# Sequence changes in a minibinder against a bacterial four helix bundle protein

The target is a bacterial four helix bundle protein, with the sequence: MDYRPIPDRTFEFAVRITKLCSHLDQQPGTPRLLANQLFRSGTSIGANIAESGSAESDRDFISKQSIALKEAKETRYCLRLLIQSEMIPETKVSSLLDECEQLIKIISKSILTAKRKLK

The starting minibinder has the sequence: SNYLNFRKSFELPDEPEENERIKKAMRNFSLEELKRFYKAFEEQLKRRPGHRDAKIMLKLLAEVIKEKQ

All structures and binding outcomes described here are computational predictions, not experimental observations.

## 1. Q44A

Might the binder mutant Q44A be expected to bind the target more poorly than the starting design, which serves as the first baseline?

Result: No; binding should be similar. In helix 3, binder Q44 rests against target P7 and F11, while alanine reaches only F11. Binder Y3 and L4 also lose touch with target H23, and binder K24 loses its salt bridge to target D25. These contacts appear to contribute little, and the baseline stays as it is.

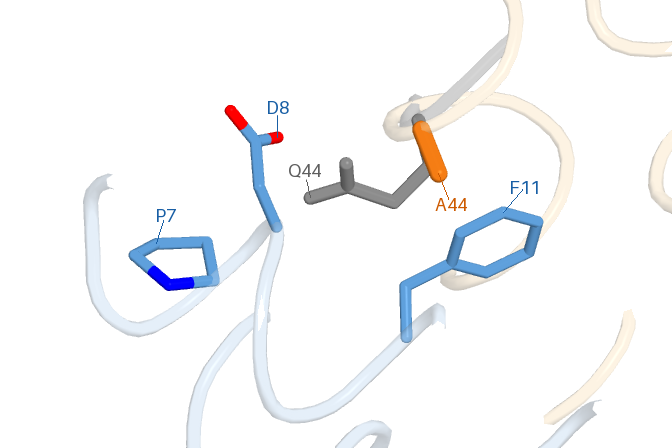
Q44A beside target P7, D8 and F11, with the old side chain in gray, the new one in orange and target residues in blue. Only one of the repeated predictions is pictured each time, with dashes for its possible hydrogen bonds; the description keeps to bonds found in a majority of the models.

## 2. R7K

In terms of predicted binding, is R7K an improvement or a regression over the baseline?

Result: Neither; it performs on par. Binder R7, in helix 1, only grazes target R16, whereas lysine forms a hydrogen bond with the backbone of target T91. Both side chains are flexible and positively charged, and the new bond may merely replace one with water. The baseline keeps R7.

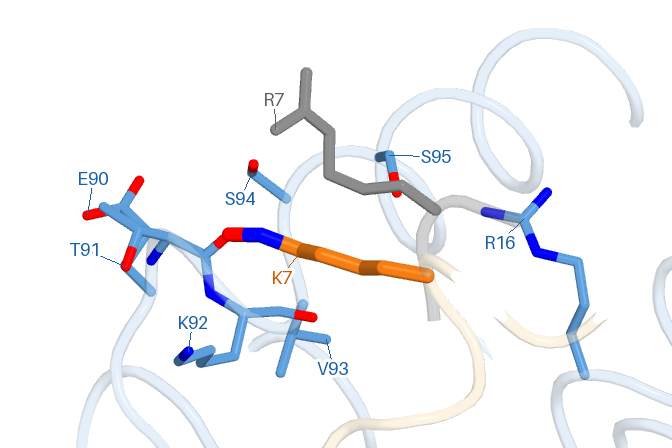
R7K with target R16 and the stretch from E90 to S95.

## 3. A25L

What would you expect A25L to do to the strength of binding, if anything?

Result: Probably strengthen it, and by a large margin. Binder A25, in helix 2, touches only target F39. Leucine keeps that contact and extends to target C21 and A35. Elsewhere, binder F10 meets target R16, while binder Y3 and L4 leave target H23. The likely explanation is that leucine fills a hydrophobic space that alanine's methyl group leaves mostly empty. A25L becomes the baseline.

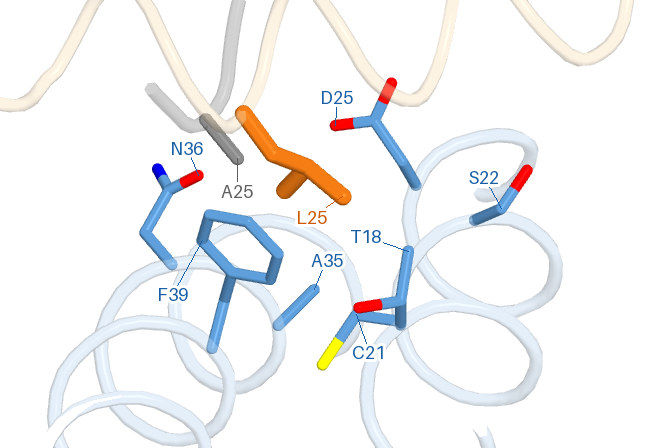
A25L among target residues including C21, A35 and F39.

## 4. M26I

Is M26I predicted to be better, worse or the same as the baseline for binding the target?

Result: Worse. Methionine and isoleucine both contact target F39 from helix 2, so the differences lie elsewhere. Binder R21 loses its hydrogen bond to target S22, and binder F37 comes away from target S44 and A47, although binder L25 and N28 gain contacts around target D25 and N36. Isoleucine branches close to the backbone and may seat the helix less comfortably than flexible methionine. M26 is retained.

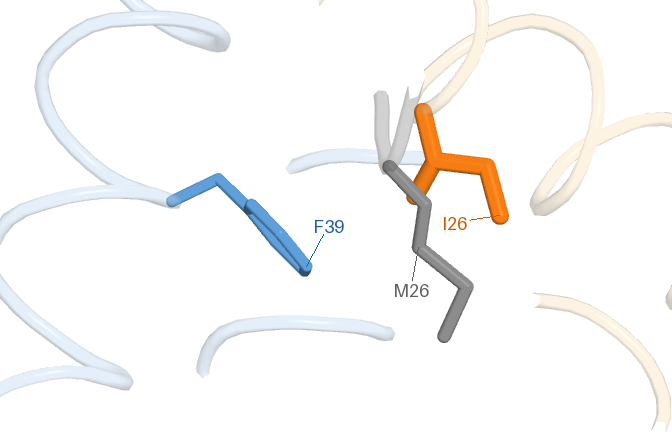
M26I next to target F39.

## 5. K24S

What is the expected binding outcome of K24S relative to the baseline?

Result: Likely comparable. Binder K24, in helix 2, forms a salt bridge with target D25 but also lies near the positive charge of target R32. Serine makes no lasting contact with the target, so an attraction and a repulsion disappear together and may roughly cancel. Binder R36 gains a hydrogen bond to target N48. The change is not carried forward.

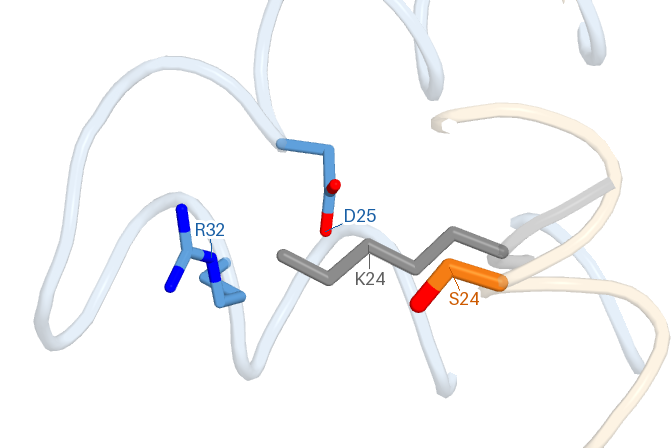
K24S with target D25 and R32.

## 6. Q44R

Might Q44R be expected to bind the target more poorly than the baseline?

Result: No; similar binding is expected. In the current baseline, binder Q44 hydrogen bonds to target D8 and lies against D8 and F11. Arginine forms a salt bridge with D8 and also reaches target P7. Since neither alanine nor arginine shifts the prediction, this helix 3 position seems tolerant of both size and charge. Q44 stays.

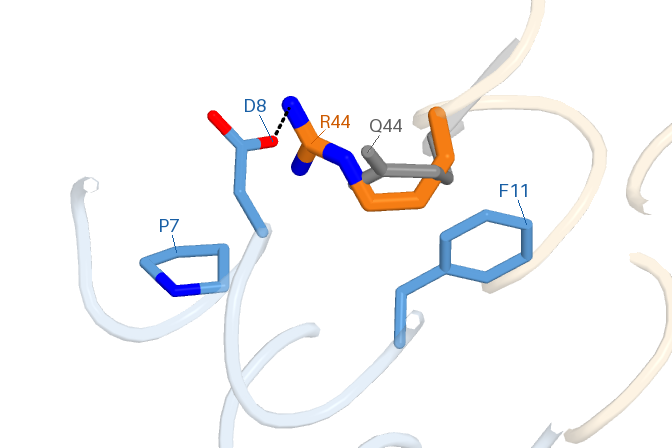
Q44R alongside target P7, D8 and F11.

## 7. F29D

For modelled binding, is F29D an improvement or a regression over the baseline?

Result: Neither; the two are about level. Binder F29, in the loop after helix 2, leans on target F39 and R40, which aspartate hardly reaches. Meanwhile binder R36 gains contacts with target N48 and E51, and binder F37 with target T43. These gains may offset the lost ring, or the ring may simply contribute little. The baseline keeps F29.

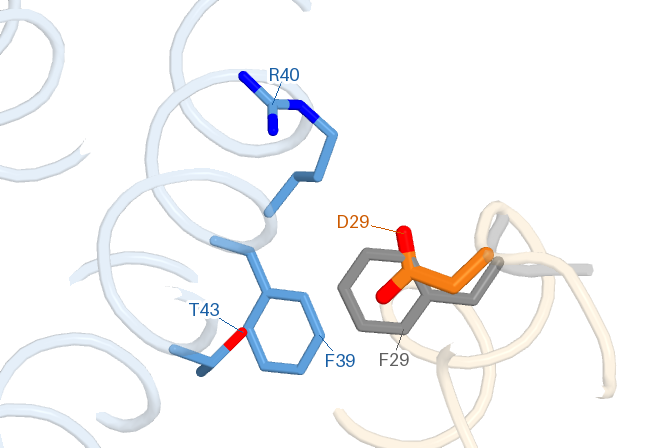
F29D near target F39, R40 and T43.

## 8. F41Y

What effect, if any, would you expect F41Y to have on binding strength?

Result: It would probably weaken binding. Binder F41, in helix 3, sits against target F11, and tyrosine does the same. Binder R36 even gains a hydrogen bond to target N48, so the contacts do not explain the decline. One possibility is that the added hydroxyl enters a largely nonpolar patch without finding a partner. The change is dropped.

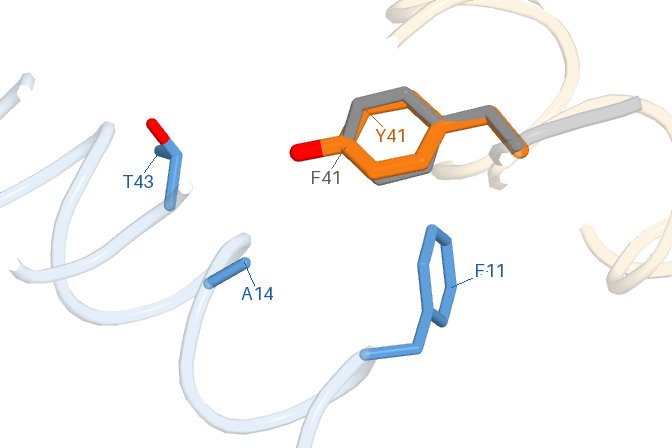
F41Y with target F11, A14 and T43.

## 9. D53L

Would you predict D53L to bind better than, worse than or the same as the baseline?

Result: Far worse, according to the prediction. Binder D53, in helix 4, touches target V15, as does leucine, and no other contacts shift to account for the drop. Leucine may be too bulky or too nonpolar for this site. Aspartate also tends to stabilize the first turn of a helix, so the cost could lie within the binder itself. D53 is kept.

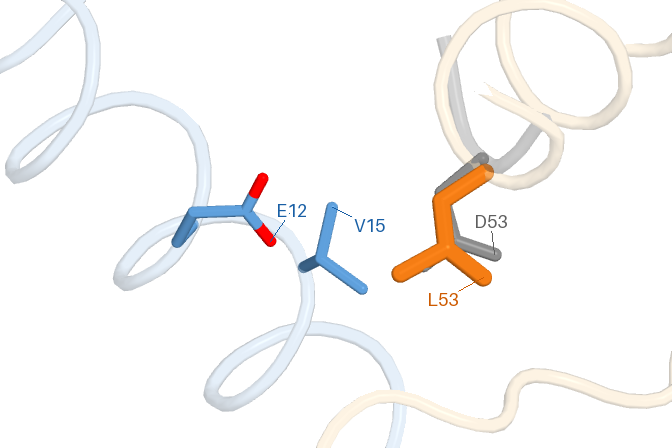
D53L beside target E12 and V15.

## 10. E18Q

What binding outcome should be expected for E18Q against the baseline?

Result: Likely comparable binding. Binder E18, in helix 2, hydrogen bonds to target S22, and glutamine preserves the bond with less close packing. Nearby, binder R21 trades its own bond to target S22 for a salt bridge with target D25, while approaching the like charge of target R32. The negative charge at binder position 18 appears dispensable. The baseline is unchanged.

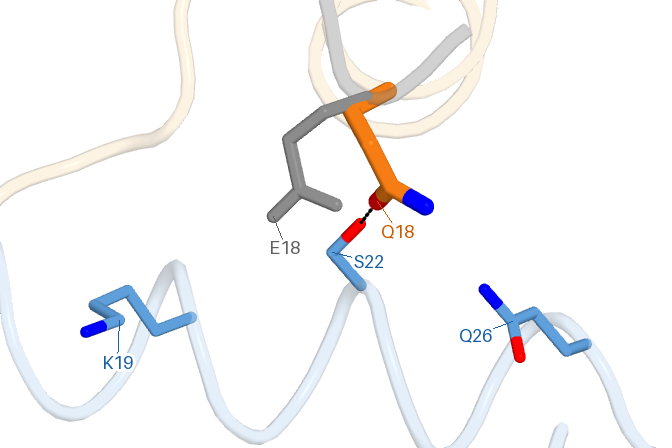
E18Q with target K19, S22 and Q26.

## 11. R21Y

Might the R21Y mutant be expected to bind more poorly than the baseline?

Result: Yes, much poorer binding is expected. From helix 2, binder R21 hydrogen bonds to target S22 and lies along target Q26. Tyrosine touches both but makes no such bond. Because E18Q loses the same bond without penalty, that loss alone is unlikely to be the cause. A rigid, neutral ring probably suits this polar surface less well than a flexible cation that can also pair with target D25. R21 remains.

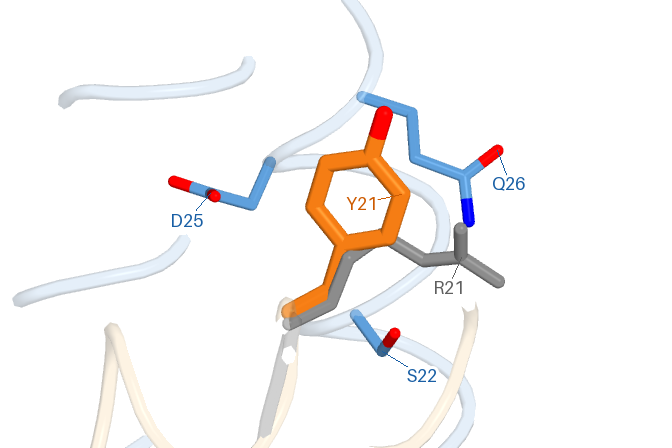
R21Y near target S22, D25 and Q26.

## 12. R36A

Is R36A an improvement or a regression over the baseline in predicted binding?

Result: A regression. Binder R36, in helix 3, forms a salt bridge with target E51, whereas alanine only brushes target A47 and E51. Binder F10, E11 and A40 also lose their respective contacts with target R16, K19 and A47, though binder F41 gains one with target A14. The charge pair plausibly helps hold helix 3 in place. The baseline keeps R36.

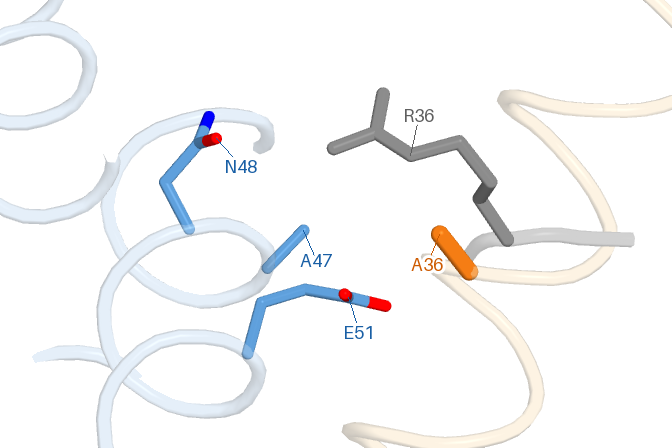
R36A with target A47, N48 and E51.

## 13. F37R

What, if anything, would you expect F37R to do to binding strength?

Result: Probably strengthen it. Binder F37, in helix 3, lies against target S44 and A47. Arginine forms hydrogen bonds to target T43 and the backbone of target R40. In addition, binder R36 bonds to target N48, and binder F41 reaches target A14. This part of the target offers hydroxyl and backbone oxygens, which a long hydrogen bond donor seems to use better than a phenyl ring can. The baseline is now A25L/F37R.

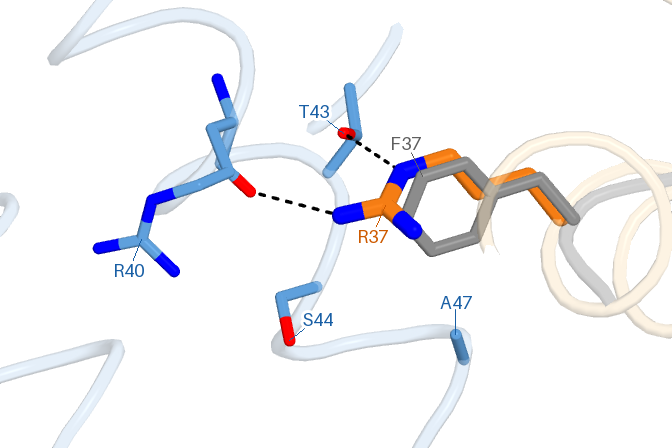
F37R among target R40, T43, S44 and A47.

## 14. D53S

Is the computed binding of D53S better, worse or the same as that of the baseline?

Result: About the same. Serine touches target V15 from helix 4, just as binder D53 does. Read alongside D53L, this suggests that the position needs a small polar side chain more than a negative charge. Serine, like aspartate, is well suited to the start of a helix. The change is not adopted.

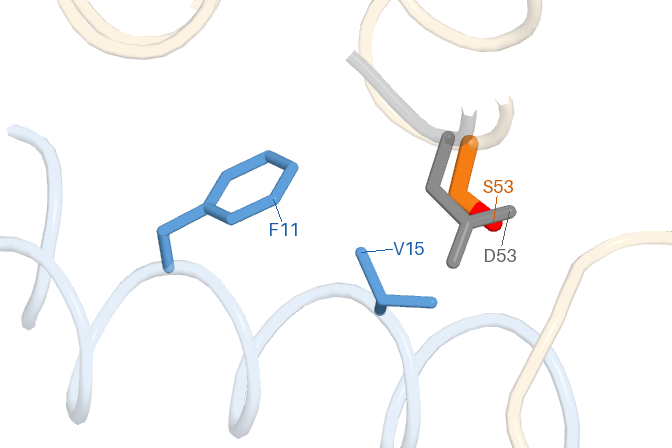
D53S beside target F11 and V15.

## 15. F41W

Relative to the baseline, what is the expected binding outcome of F41W?

Result: Likely improved. Binder F41 contacts target F11 and A14, and tryptophan extends from helix 3 to target V15 as well. Binder R36, A40 and R47 gain packing against target E51, F11 and P7, respectively. In exchange, binder H51 and A54 leave target F11, and binder M57 leaves target T18. The broader ring probably covers this hydrophobic patch more fully, without the projecting hydroxyl of tyrosine. F41W joins the baseline.

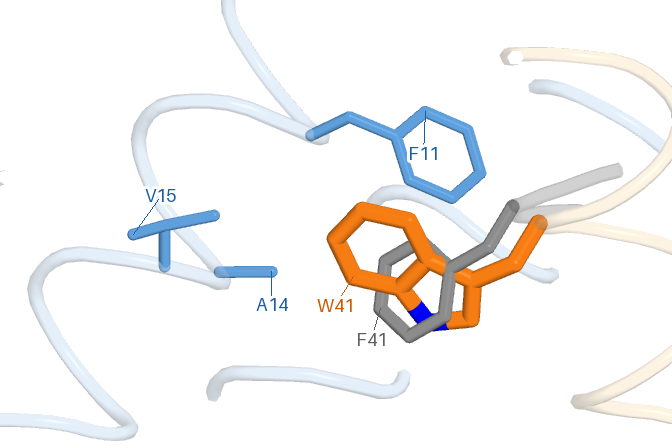
F41W with target F11, A14 and V15.

## 16. L25W

Would you expect L25W to bind the target more poorly than the baseline?

Result: No; binding should be similar. Binder L25, in helix 2, now contacts target C21, A35, N36 and F39, and tryptophan adds target S22 and D25. However, binder R21 gives up its hydrogen bonds to target S22 for packing and a salt bridge with target D25. Leucine may already fill the useful hydrophobic space, leaving the extra bulk only to rearrange polar neighbors. L25 stays.

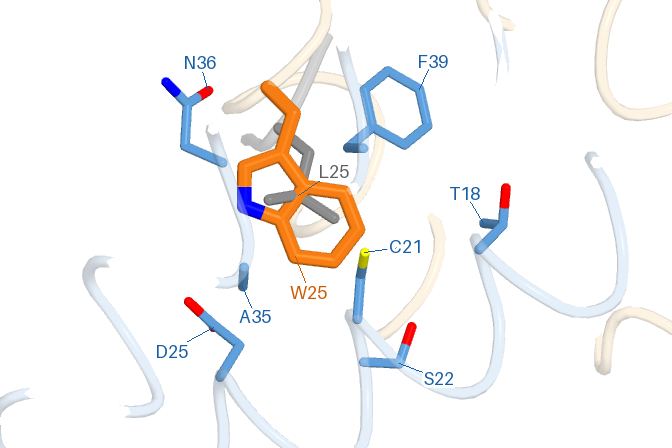
L25W among target residues including C21, S22, D25, A35, N36 and F39.

## What this target wants from a binder

The best design in the series is A25L/F37R/F41W, which has a confidently modelled interface and is predicted to bind far better than the start. Its sequence is: SNYLNFRKSFELPDEPEENERIKKLMRNFSLEELKRRYKAWEEQLKRRPGHRDAKIMLKLLAEVIKEKQ

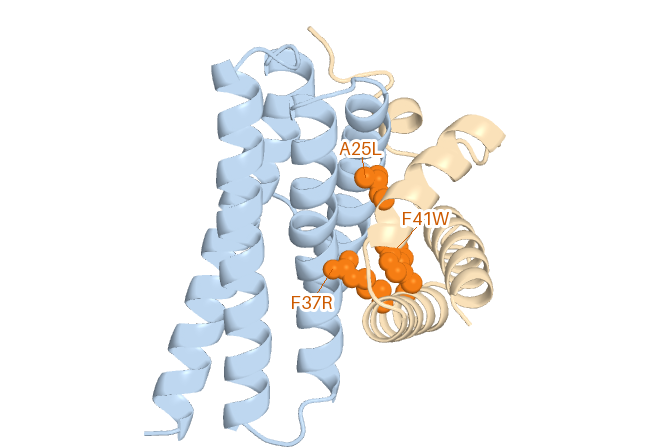
The whole final complex, with the target in pale blue, the binder in pale orange and the side chains changed by A25L/F37R/F41W as orange spheres.

The predictions favor hydrophobic anchors on binder helices 2 and 3. Position 25 needs a sizeable nonpolar side chain against target C21, A35 and F39, where leucine is enough and tryptophan adds no clear benefit. Position 41 does best with tryptophan spread across target F11, A14 and V15.

Around these anchors, the predictions favor arginine at binder position 21 for target S22 and Q26, at position 36 for target E51 and N48, and at position 37 for target T43 and the R40 backbone. They also prefer methionine at binder position 26 and a small polar residue, aspartate or serine, at 53. Binder positions 7, 18, 24, 29 and 44 tolerate the substitutions tried, even where a salt bridge comes or goes.

The binder changes to avoid are above all R21Y and D53L, which are predicted to weaken binding greatly, followed by M26I, R36A and F41Y.